The target is a bacterial nucleoside 2-deoxyribosyltransferase: MGGLSRPEKSVYLAGAIERAPDGGATWRSRVQALLTQLGFSVFNPCIEEFEVLDAEEKKHFRQWKTENPERFQKAIRKILDRDLHHLMHHTALIVCYFDRYAMEGAGTAGELTLAYWAGIPVYLVLGIPRADVPSWILGCATRIFEDFTSLEEAFREHCRNGQVSAMVAGGGHGL

The starting binder is a nanobody: QVQLVESGGGLVQPGRSLRLSCAASGYDLSDFAMAWYRQAPGKQRELVASIRYRGVLNYADSVKGRFTISRDNGKNTVYLQMNSLKPEDTAVYYCNVVLLDYWGQGTQVTVSS

Structure prediction before any mutation:
């Protein structure tokens, strides 16, 4: 390797996990399905959250937040290390759903700040009124979308005009 | 249809300079990281330099201090200024749009006495 990591190729799906009622899974599944169909590589933290934790950590890690802070910190650092490594070394663009749960936590803001500093574009989907989004978060954004439909159309437009494979009209082969 | 056209390659003596251009057409690429790769005969294609949408730069160790990547979003064009060229810089140089994985056809650079 000539001193550089592999070029960034994936779309990172940022947003609330811990505080979100469904772990942020529903919107990520929707966006990942389209992006994968359009030929993009996708990093979905929800799907891979527990691959880095051992069985004991998976079972007890959230309880350790108050009951065993040292074990909690070791466990959460495994998730942080995985996610931030992917963000810094493999991510070409972030799609961020910024709703009230993302605003209540710190992880999403941290990821967007790192992306801004590193020159990684941020496509921000608003889950709350623009006026309620913190100024810092708006400043990190490259493009801002009012809903997932407009975000998805932006990605379709990227593929309509380029070499990345667009939708393949495959009858029933999708899964 | 997005097209990437590299130009500016040629035969030069060691120690001289070349400036490569990658002109993009058919789509505004200002949001995307752009990269230059090179491939010498019998070798794998390797990353030379990249530039992110806010101008954050990366370089291979073998070219640091000699090569400079830049972009002009108004012209939808990425440049590679190659100074102090060495015989080991001889390769076909390719332009790439990272996320979208678009590639140009390449331009030959030959550094020889």
């Amino acid at each position: 390797m000539g001193g550089l990591s592999r070029p960034e190729k994936s779309v990172y799906l940022a947003g609330a996990i811990e505080r979100a009622p469904d772990g942020g899974a529903t919107w990520r599944s929707r966006v990942q399905a389209l992006l994968t169909q359009l030929g993009f590589s996708v990093f979905n933290p929800c799907i891979e959250e527990f691959e880095v934790l051992d069985a004991e950590e998976k079972k007890h890690f959230r309880q350790w937040k108050t009951e065993n802070p040292e074990r909690f910190q070791k466990a959460i650092r495994k998730i942080l290390d995985r996610d931030l490594h992917h963000l810094m070394h493999h991510t070409a663009l972030i799609v961020c759903y910024f709703d009230r749960y993302a605003m209540e936590g710190a992880g999403t803001a941290g990821e967007l700040t790192l992306a801004y500093w590193a020159g990684i574009p941020v496509y921000l989907v608003l889950g709350i009124p623009r006026a309620d989004v913190p100024s810092w978060i708006l400043g990190c954004a490259t493009r801002i979308f009012e809903d997932f439909t407009s975000l998805e159309e932006a990605f379709r437009e990227h593929c309509r005009n380029g070499q990345v494979s667009a939708m393949v009209a495959g009858g029933g082969h999708g899964l | 249809q997005v097209q990437l056209v590299e130009s500016g390659g040629g035969l030069v003596q060691p120690g001289r300079s070349l400036r490569l251009s990658c002109a993009a057409s058919g789509y505004d690429l200002s949001d995307f990281a752009m990269a230059w790769y090179r491939q010498a005969p019998g070798k794998q294609r390797e990353l030379v330099a990249s530039i992110r949408y806010r101008g954050v730069l990366n370089y291979a160790d073998s070219v640091k201090g000699r090569f400079t990547i830049s972009r002009d979003n108004g012209k939808n064009t990425v440049y590679l200024q190659m100074n102090s060229l060495k015989p080991e810089d001889t390769a076909v140089y390719y332009c790439n749009v990272v996320l979208l994985d678009y590639w140009g056809q390449g331009t030959q650079v030959t550094v020889s006495s």

The site runs from the target's Glu8 and Lys9, past a hydrophobic patch at Phe40, Ala92 and Leu93, to Tyr116 through Pro121, with helical His158 alongside that patch. The binder's CDR2 lies against Tyr116 through Pro121, CDR3 covers the patch, and CDR1 meets His158. We number each chain sequentially, without an antibody scheme. However plausible they seem, all structures and binding effects here are computed, not measured.

We begin with leucine in place of the binder's Tyr53 and proline in place of Val98, and predicted affinity goes sharply up. Residue 53 trades a hydrogen bond with the target's Thr142 for a backbone-to-backbone one with Gly119, and still rests against Pro121. In CDR3, proline keeps valine's contact with the target's Glu8 and may stiffen the loop. We cannot divide the credit here, and both mutations enter the template, our best design so far.

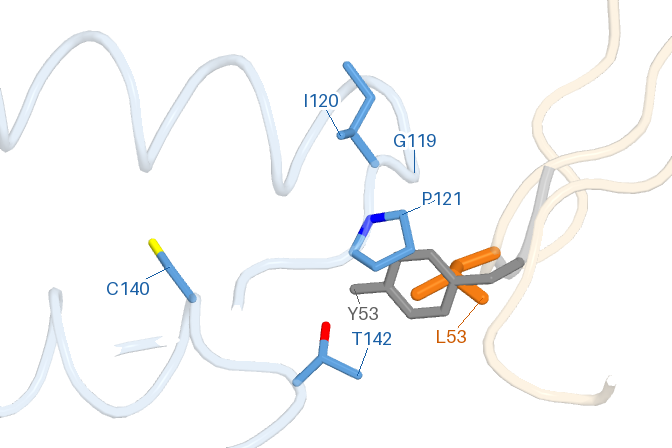
Leucine in place of Tyr53 near the target's Gly119, Pro121 and Thr142, with the old side chain gray, the new one orange and target residues blue. The close-ups each come from a single predicted structure, whose polar contacts are dashed; the text counts only contacts that most of the models share.

With threonine in place of Leu99 and valine in place of Leu100, predicted binding is severely impaired. The leucines cover the target's Phe40, Ala92, Leu93 and His158, and the variant cannot be placed reliably. Shorter, beta-branched side chains probably fail to fill this surface.

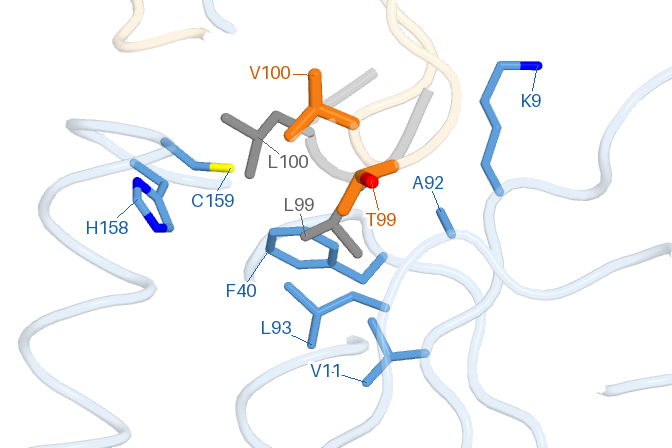
Threonine and valine in place of Leu99 and Leu100, near the target's Phe40, Ala92, Leu93 and His158.

Given arginine in place of Tyr102, modelled binding rises. Tyrosine hydrogen-bonds to the target backbone at His158 and Gly162, whereas arginine leans on Val164, and the binder's Leu100 loses Phe40. These contacts do not explain the gain, but Arg102 joins the template.

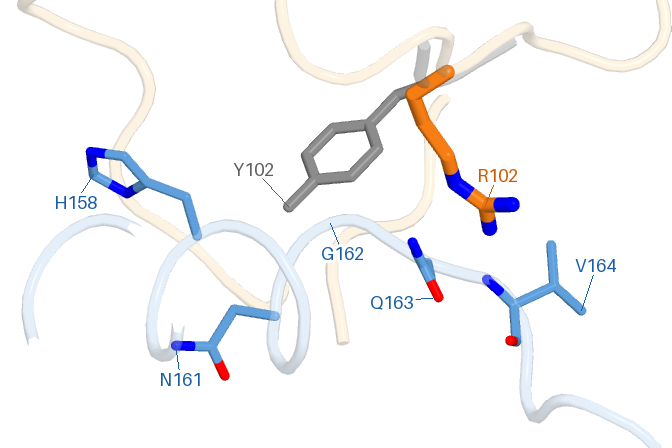
Arginine in place of Tyr102, near the target's His158, Gly162 and Val164.

Next come histidine in place of Leu53 and asparagine in place of Arg54, and computed binding deteriorates badly against the template. The original pair hydrogen-bonds to the target backbone at Gly119 and Tyr116. The variant has no dependable docking, and either mutation could be responsible.

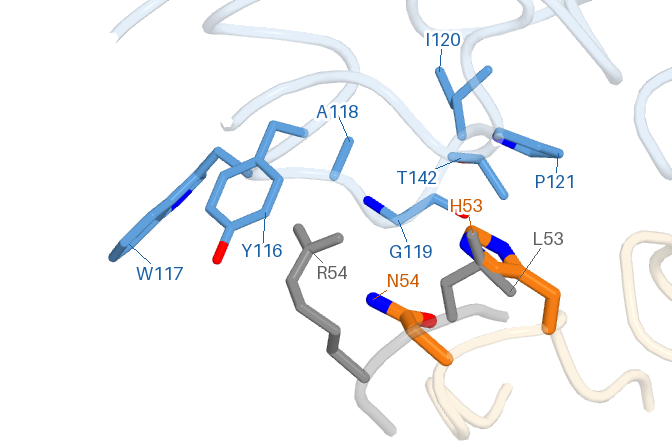
Histidine and asparagine in place of Leu53 and Arg54, near the target's Tyr116, Gly119 and Pro121.

Given glutamate in place of Ser50, we would expect essentially unaltered binding. Serine grazes the target's Glu8, and glutamate grazes Lys9. The binder's Arg52 and Asp101 lose their respective salt bridges to those residues, so the contacts leave the level outcome unexplained. We keep serine.

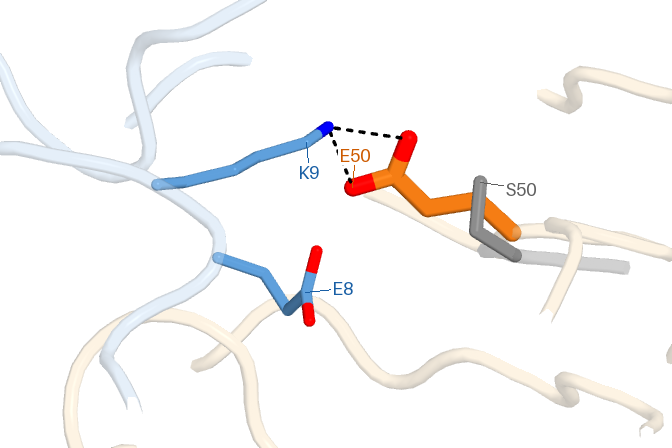
Glutamate in place of Ser50, near the target's Glu8 and Lys9.

Proline in place of Phe32, with aspartate in place of Leu53, is a probable large impairment. Phenylalanine lies against the target's His158 and leucine against Pro121, and without them no trustworthy complex emerges. Proline may distort CDR1, or aspartate may bring charge to a surface suited to hydrocarbon.

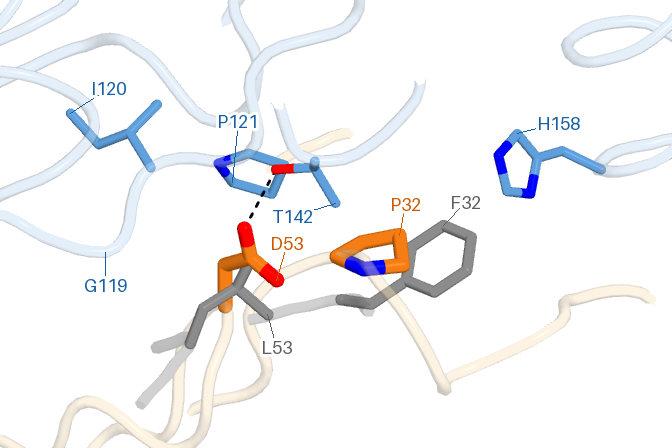
Proline and aspartate in place of Phe32 and Leu53, near the target's His158, Gly119 and Pro121.

For asparagine in place of Arg52, predicted affinity is far down. Arginine forms a salt bridge with the target's Glu8, hydrogen-bonds to the Ala118 backbone and lies along Gly119 and Ile120. Asparagine yields no settled binding position, presumably lacking both the reach and the charge.

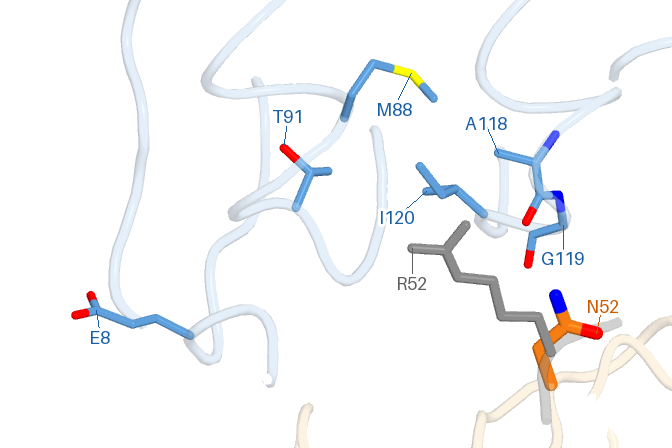
Asparagine in place of Arg52, near the target's Glu8, Ala118 and Ile120.

Under serine in place of Phe32 and valine in place of Pro98, modelled binding is greatly weakened. Serine gives up the target's His158, and valine only brushes Glu8 and Ala92. The binder shifts, and its Tyr27 loses a hydrogen bond to His158. Either mutation may drive that movement.

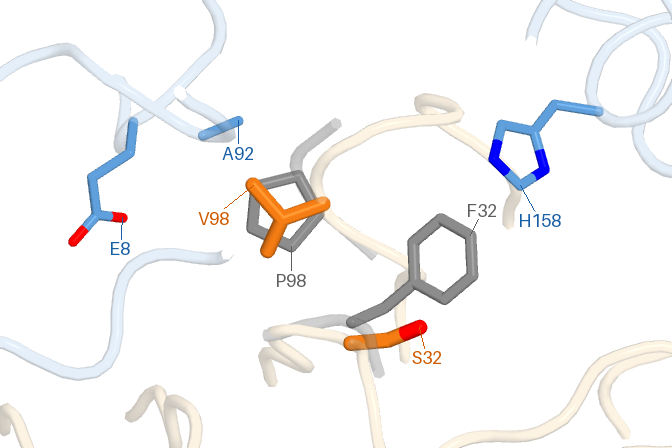
Serine and valine in place of Phe32 and Pro98, near the target's His158, Glu8 and Ala92.

With isoleucine in place of Arg52 and serine in place of Arg54, computed binding drops steeply. Neither replacement offers a charge for the target's Glu8 or arginine's reach toward the backbone at Ala118 and Tyr116. That may be why the variant's placement is uncertain.

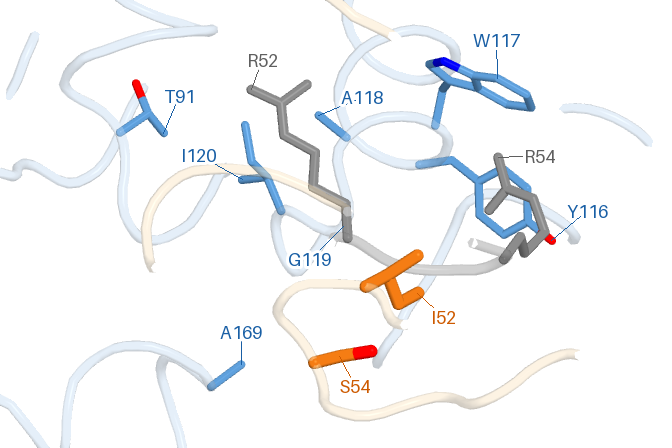
Isoleucine and serine in place of Arg52 and Arg54, near the target's Tyr116, Ala118 and Ile120.

Take histidine in place of Tyr27 and glycine in place of Arg54: predicted binding falls well below the template's. Histidine keeps the hydrogen bond to the target's His158 but loses Glu157 and Asn161. Glycine lets go of Tyr116, and the binder moves.

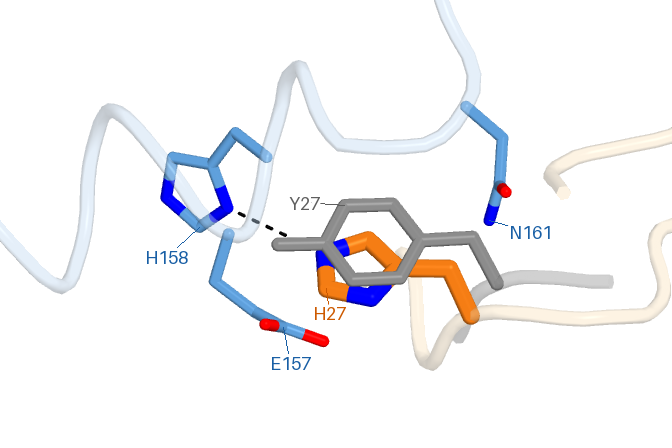
Histidine in place of Tyr27, near the target's Glu157, His158 and Asn161.

Given valine in place of Arg54, we would expect much diminished binding. Arginine rests on the target's Tyr116 and hydrogen-bonds to its backbone, while valine merely skims Gly119 as the binder shifts. This mutation stands alone, and suggests that a long hydrogen-bond donor matters here.

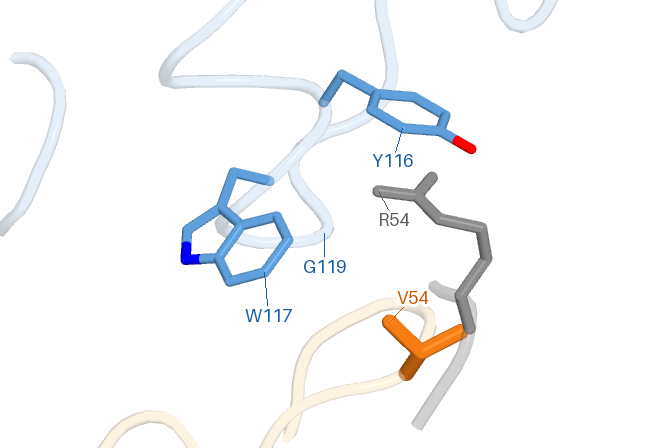
Valine in place of Arg54, near the target's Tyr116 and Gly119.

Glutamine in place of Tyr27, with phenylalanine in place of Leu100, is a probable improvement. Glutamine retains only faint contact with the target's Glu157 and His158, and the binder's Val2 loses its backbone hydrogen bond to Asn161. Phenylalanine, however, spans Phe40 and His158, where leucine reaches only His158. Aromatic packing could outweigh the losses, though neither mutation is tested alone. Both enter the template.

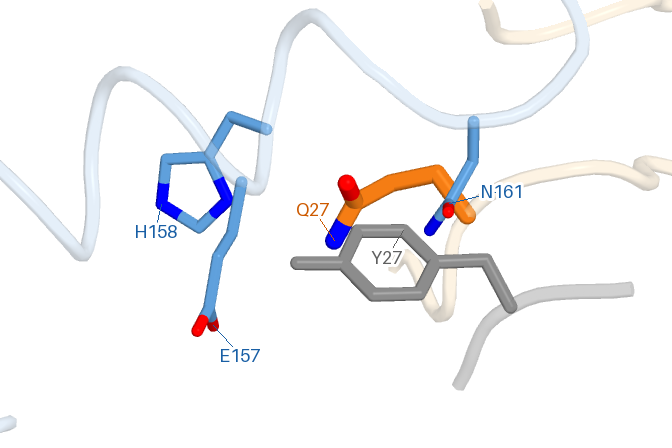
Glutamine in place of Tyr27, near the target's Glu157, His158 and Asn161.

For valine in place of Pro98, now by itself, predicted affinity goes sharply down. Proline sits against the target's Glu8, whereas valine just grazes Glu8, Lys9 and Ala92, and the binder slides. So proline matters in this template, perhaps by fixing the shape of CDR3.

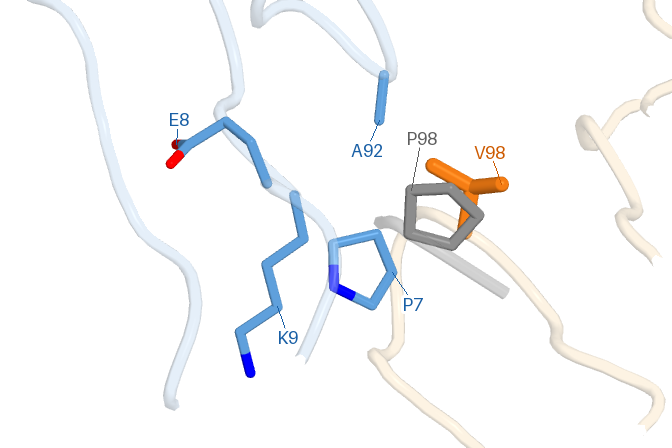
Valine in place of Pro98, near the target's Glu8, Lys9 and Ala92.

Under phenylalanine in place of Leu99, modelled binding is heavily impaired. The ring keeps leucine's contacts with the target's Phe40, Ala92 and Leu93 and adds Phe155 and His158, but the binder's Phe100 loses Phe40. The larger side chain may crowd its neighbour, and extra contacts need not mean a better fit.

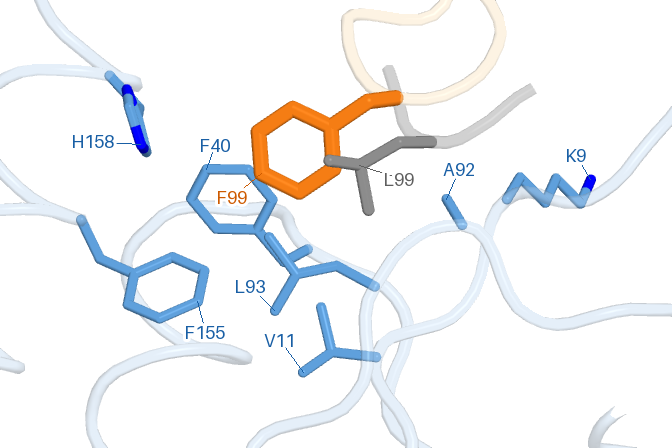
Phenylalanine in place of Leu99, near the target's Phe40, Leu93, Phe155 and His158.

Given serine in place of Leu99 and glutamine in place of Phe100, computed binding plunges. Polar groups replace the hydrophobic cover over the target's Phe40, Ala92 and Leu93, which probably explains why no convincing complex forms.

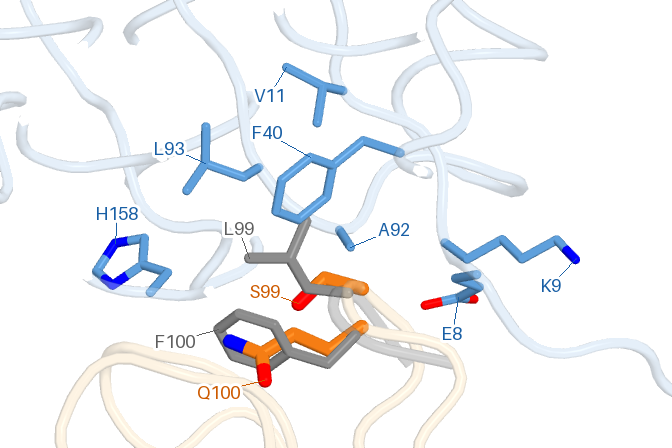
Serine and glutamine in place of Leu99 and Phe100, with the variant laid onto the template's pose near the target's Phe40, Leu93 and His158.

With tyrosine in place of Arg52 and isoleucine in place of Pro98, predicted binding deteriorates greatly against the template. Tyrosine still lies along the target's Gly119 and Ile120, but loses the Glu8 salt bridge and the Ala118 hydrogen bond. Isoleucine leaves Glu8 for Lys9 and Ala92, and the binder repositions.

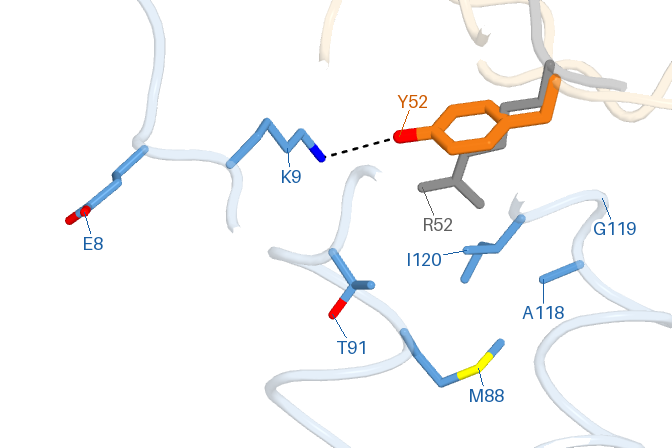
Tyrosine in place of Arg52, near the target's Glu8, Gly119 and Ile120.

Given isoleucine in place of Leu29 and serine in place of Leu53, we would expect diminished binding. Neither side chain at 29 holds any lasting contact with the target. Serine hydrogen-bonds to the Gly119 backbone but gives up leucine's packing against Pro121 and Thr142, and the binder shifts. That lost packing is the likelier cause.

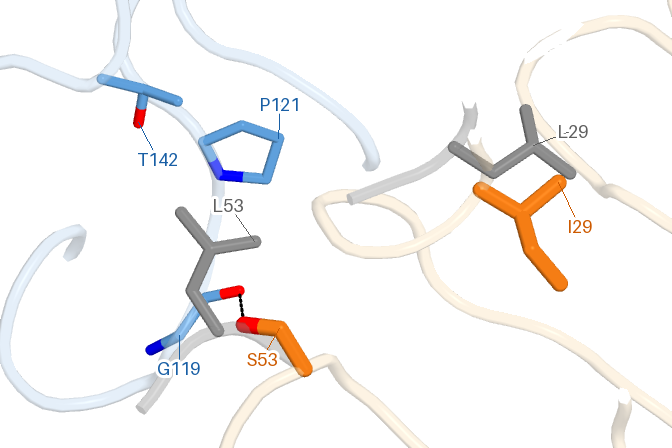
Isoleucine and serine in place of Leu29 and Leu53, with the target's Gly119, Pro121 and Thr142.

Leucine in place of Pro98 is a probable large impairment. It loses the target's Glu8, only brushes Lys9 and Ala92, and displaces the binder, as valine does. Hydrophobic bulk apparently cannot substitute for proline's ring.

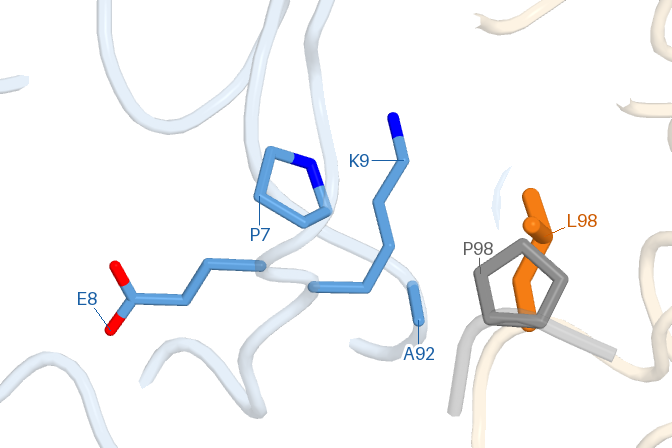
Leucine in place of Pro98, near the target's Glu8, Lys9 and Ala92.

The best design overall carries Gln27, Leu53, Pro98, Phe100 and Arg102. Its interface is confidently modelled, and it is predicted to bind far better than the starting nanobody.

Its sequence is: QVQLVESGGGLVQPGRSLRLSCAASGQDLSDFAMAWYRQAPGKQRELVASIRLRGVLNYADSVKGRFTISRDNGKNTVYLQMNSLKPEDTAVYYCNVPLFDRWGQGTQVTVSS

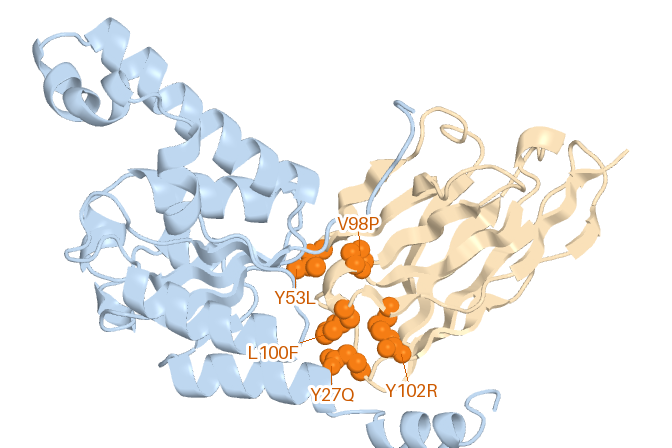
The final complex, with the target pale blue, the binder pale orange and side chains that differ from the start as orange spheres.

So what does this target want? In CDR2, the predictions favor arginine at 52, bridging the target's Glu8 and the Ala118 backbone, and arginine at 54, reaching Tyr116. Between them they favor leucine at 53, lying against Pro121 with its backbone bonded to Gly119. In CDR3, they favor proline at 98 beside the target's Glu8, leucine at 99 on Phe40, Ala92 and Leu93, and phenylalanine at 100 across Phe40 and His158. The binder's Phe32 also meets His158, and its Asp101 pairs with Lys9. The evidence at 32, 53 and 100 comes only from paired mutations, and the preference for Arg102 has no clear structural explanation.

The predictions argue against shortening the CDR2 arginines, swapping Pro98 for a branched aliphatic residue, enlarging Leu99 to phenylalanine, or putting small or polar side chains over the hydrophobic patch.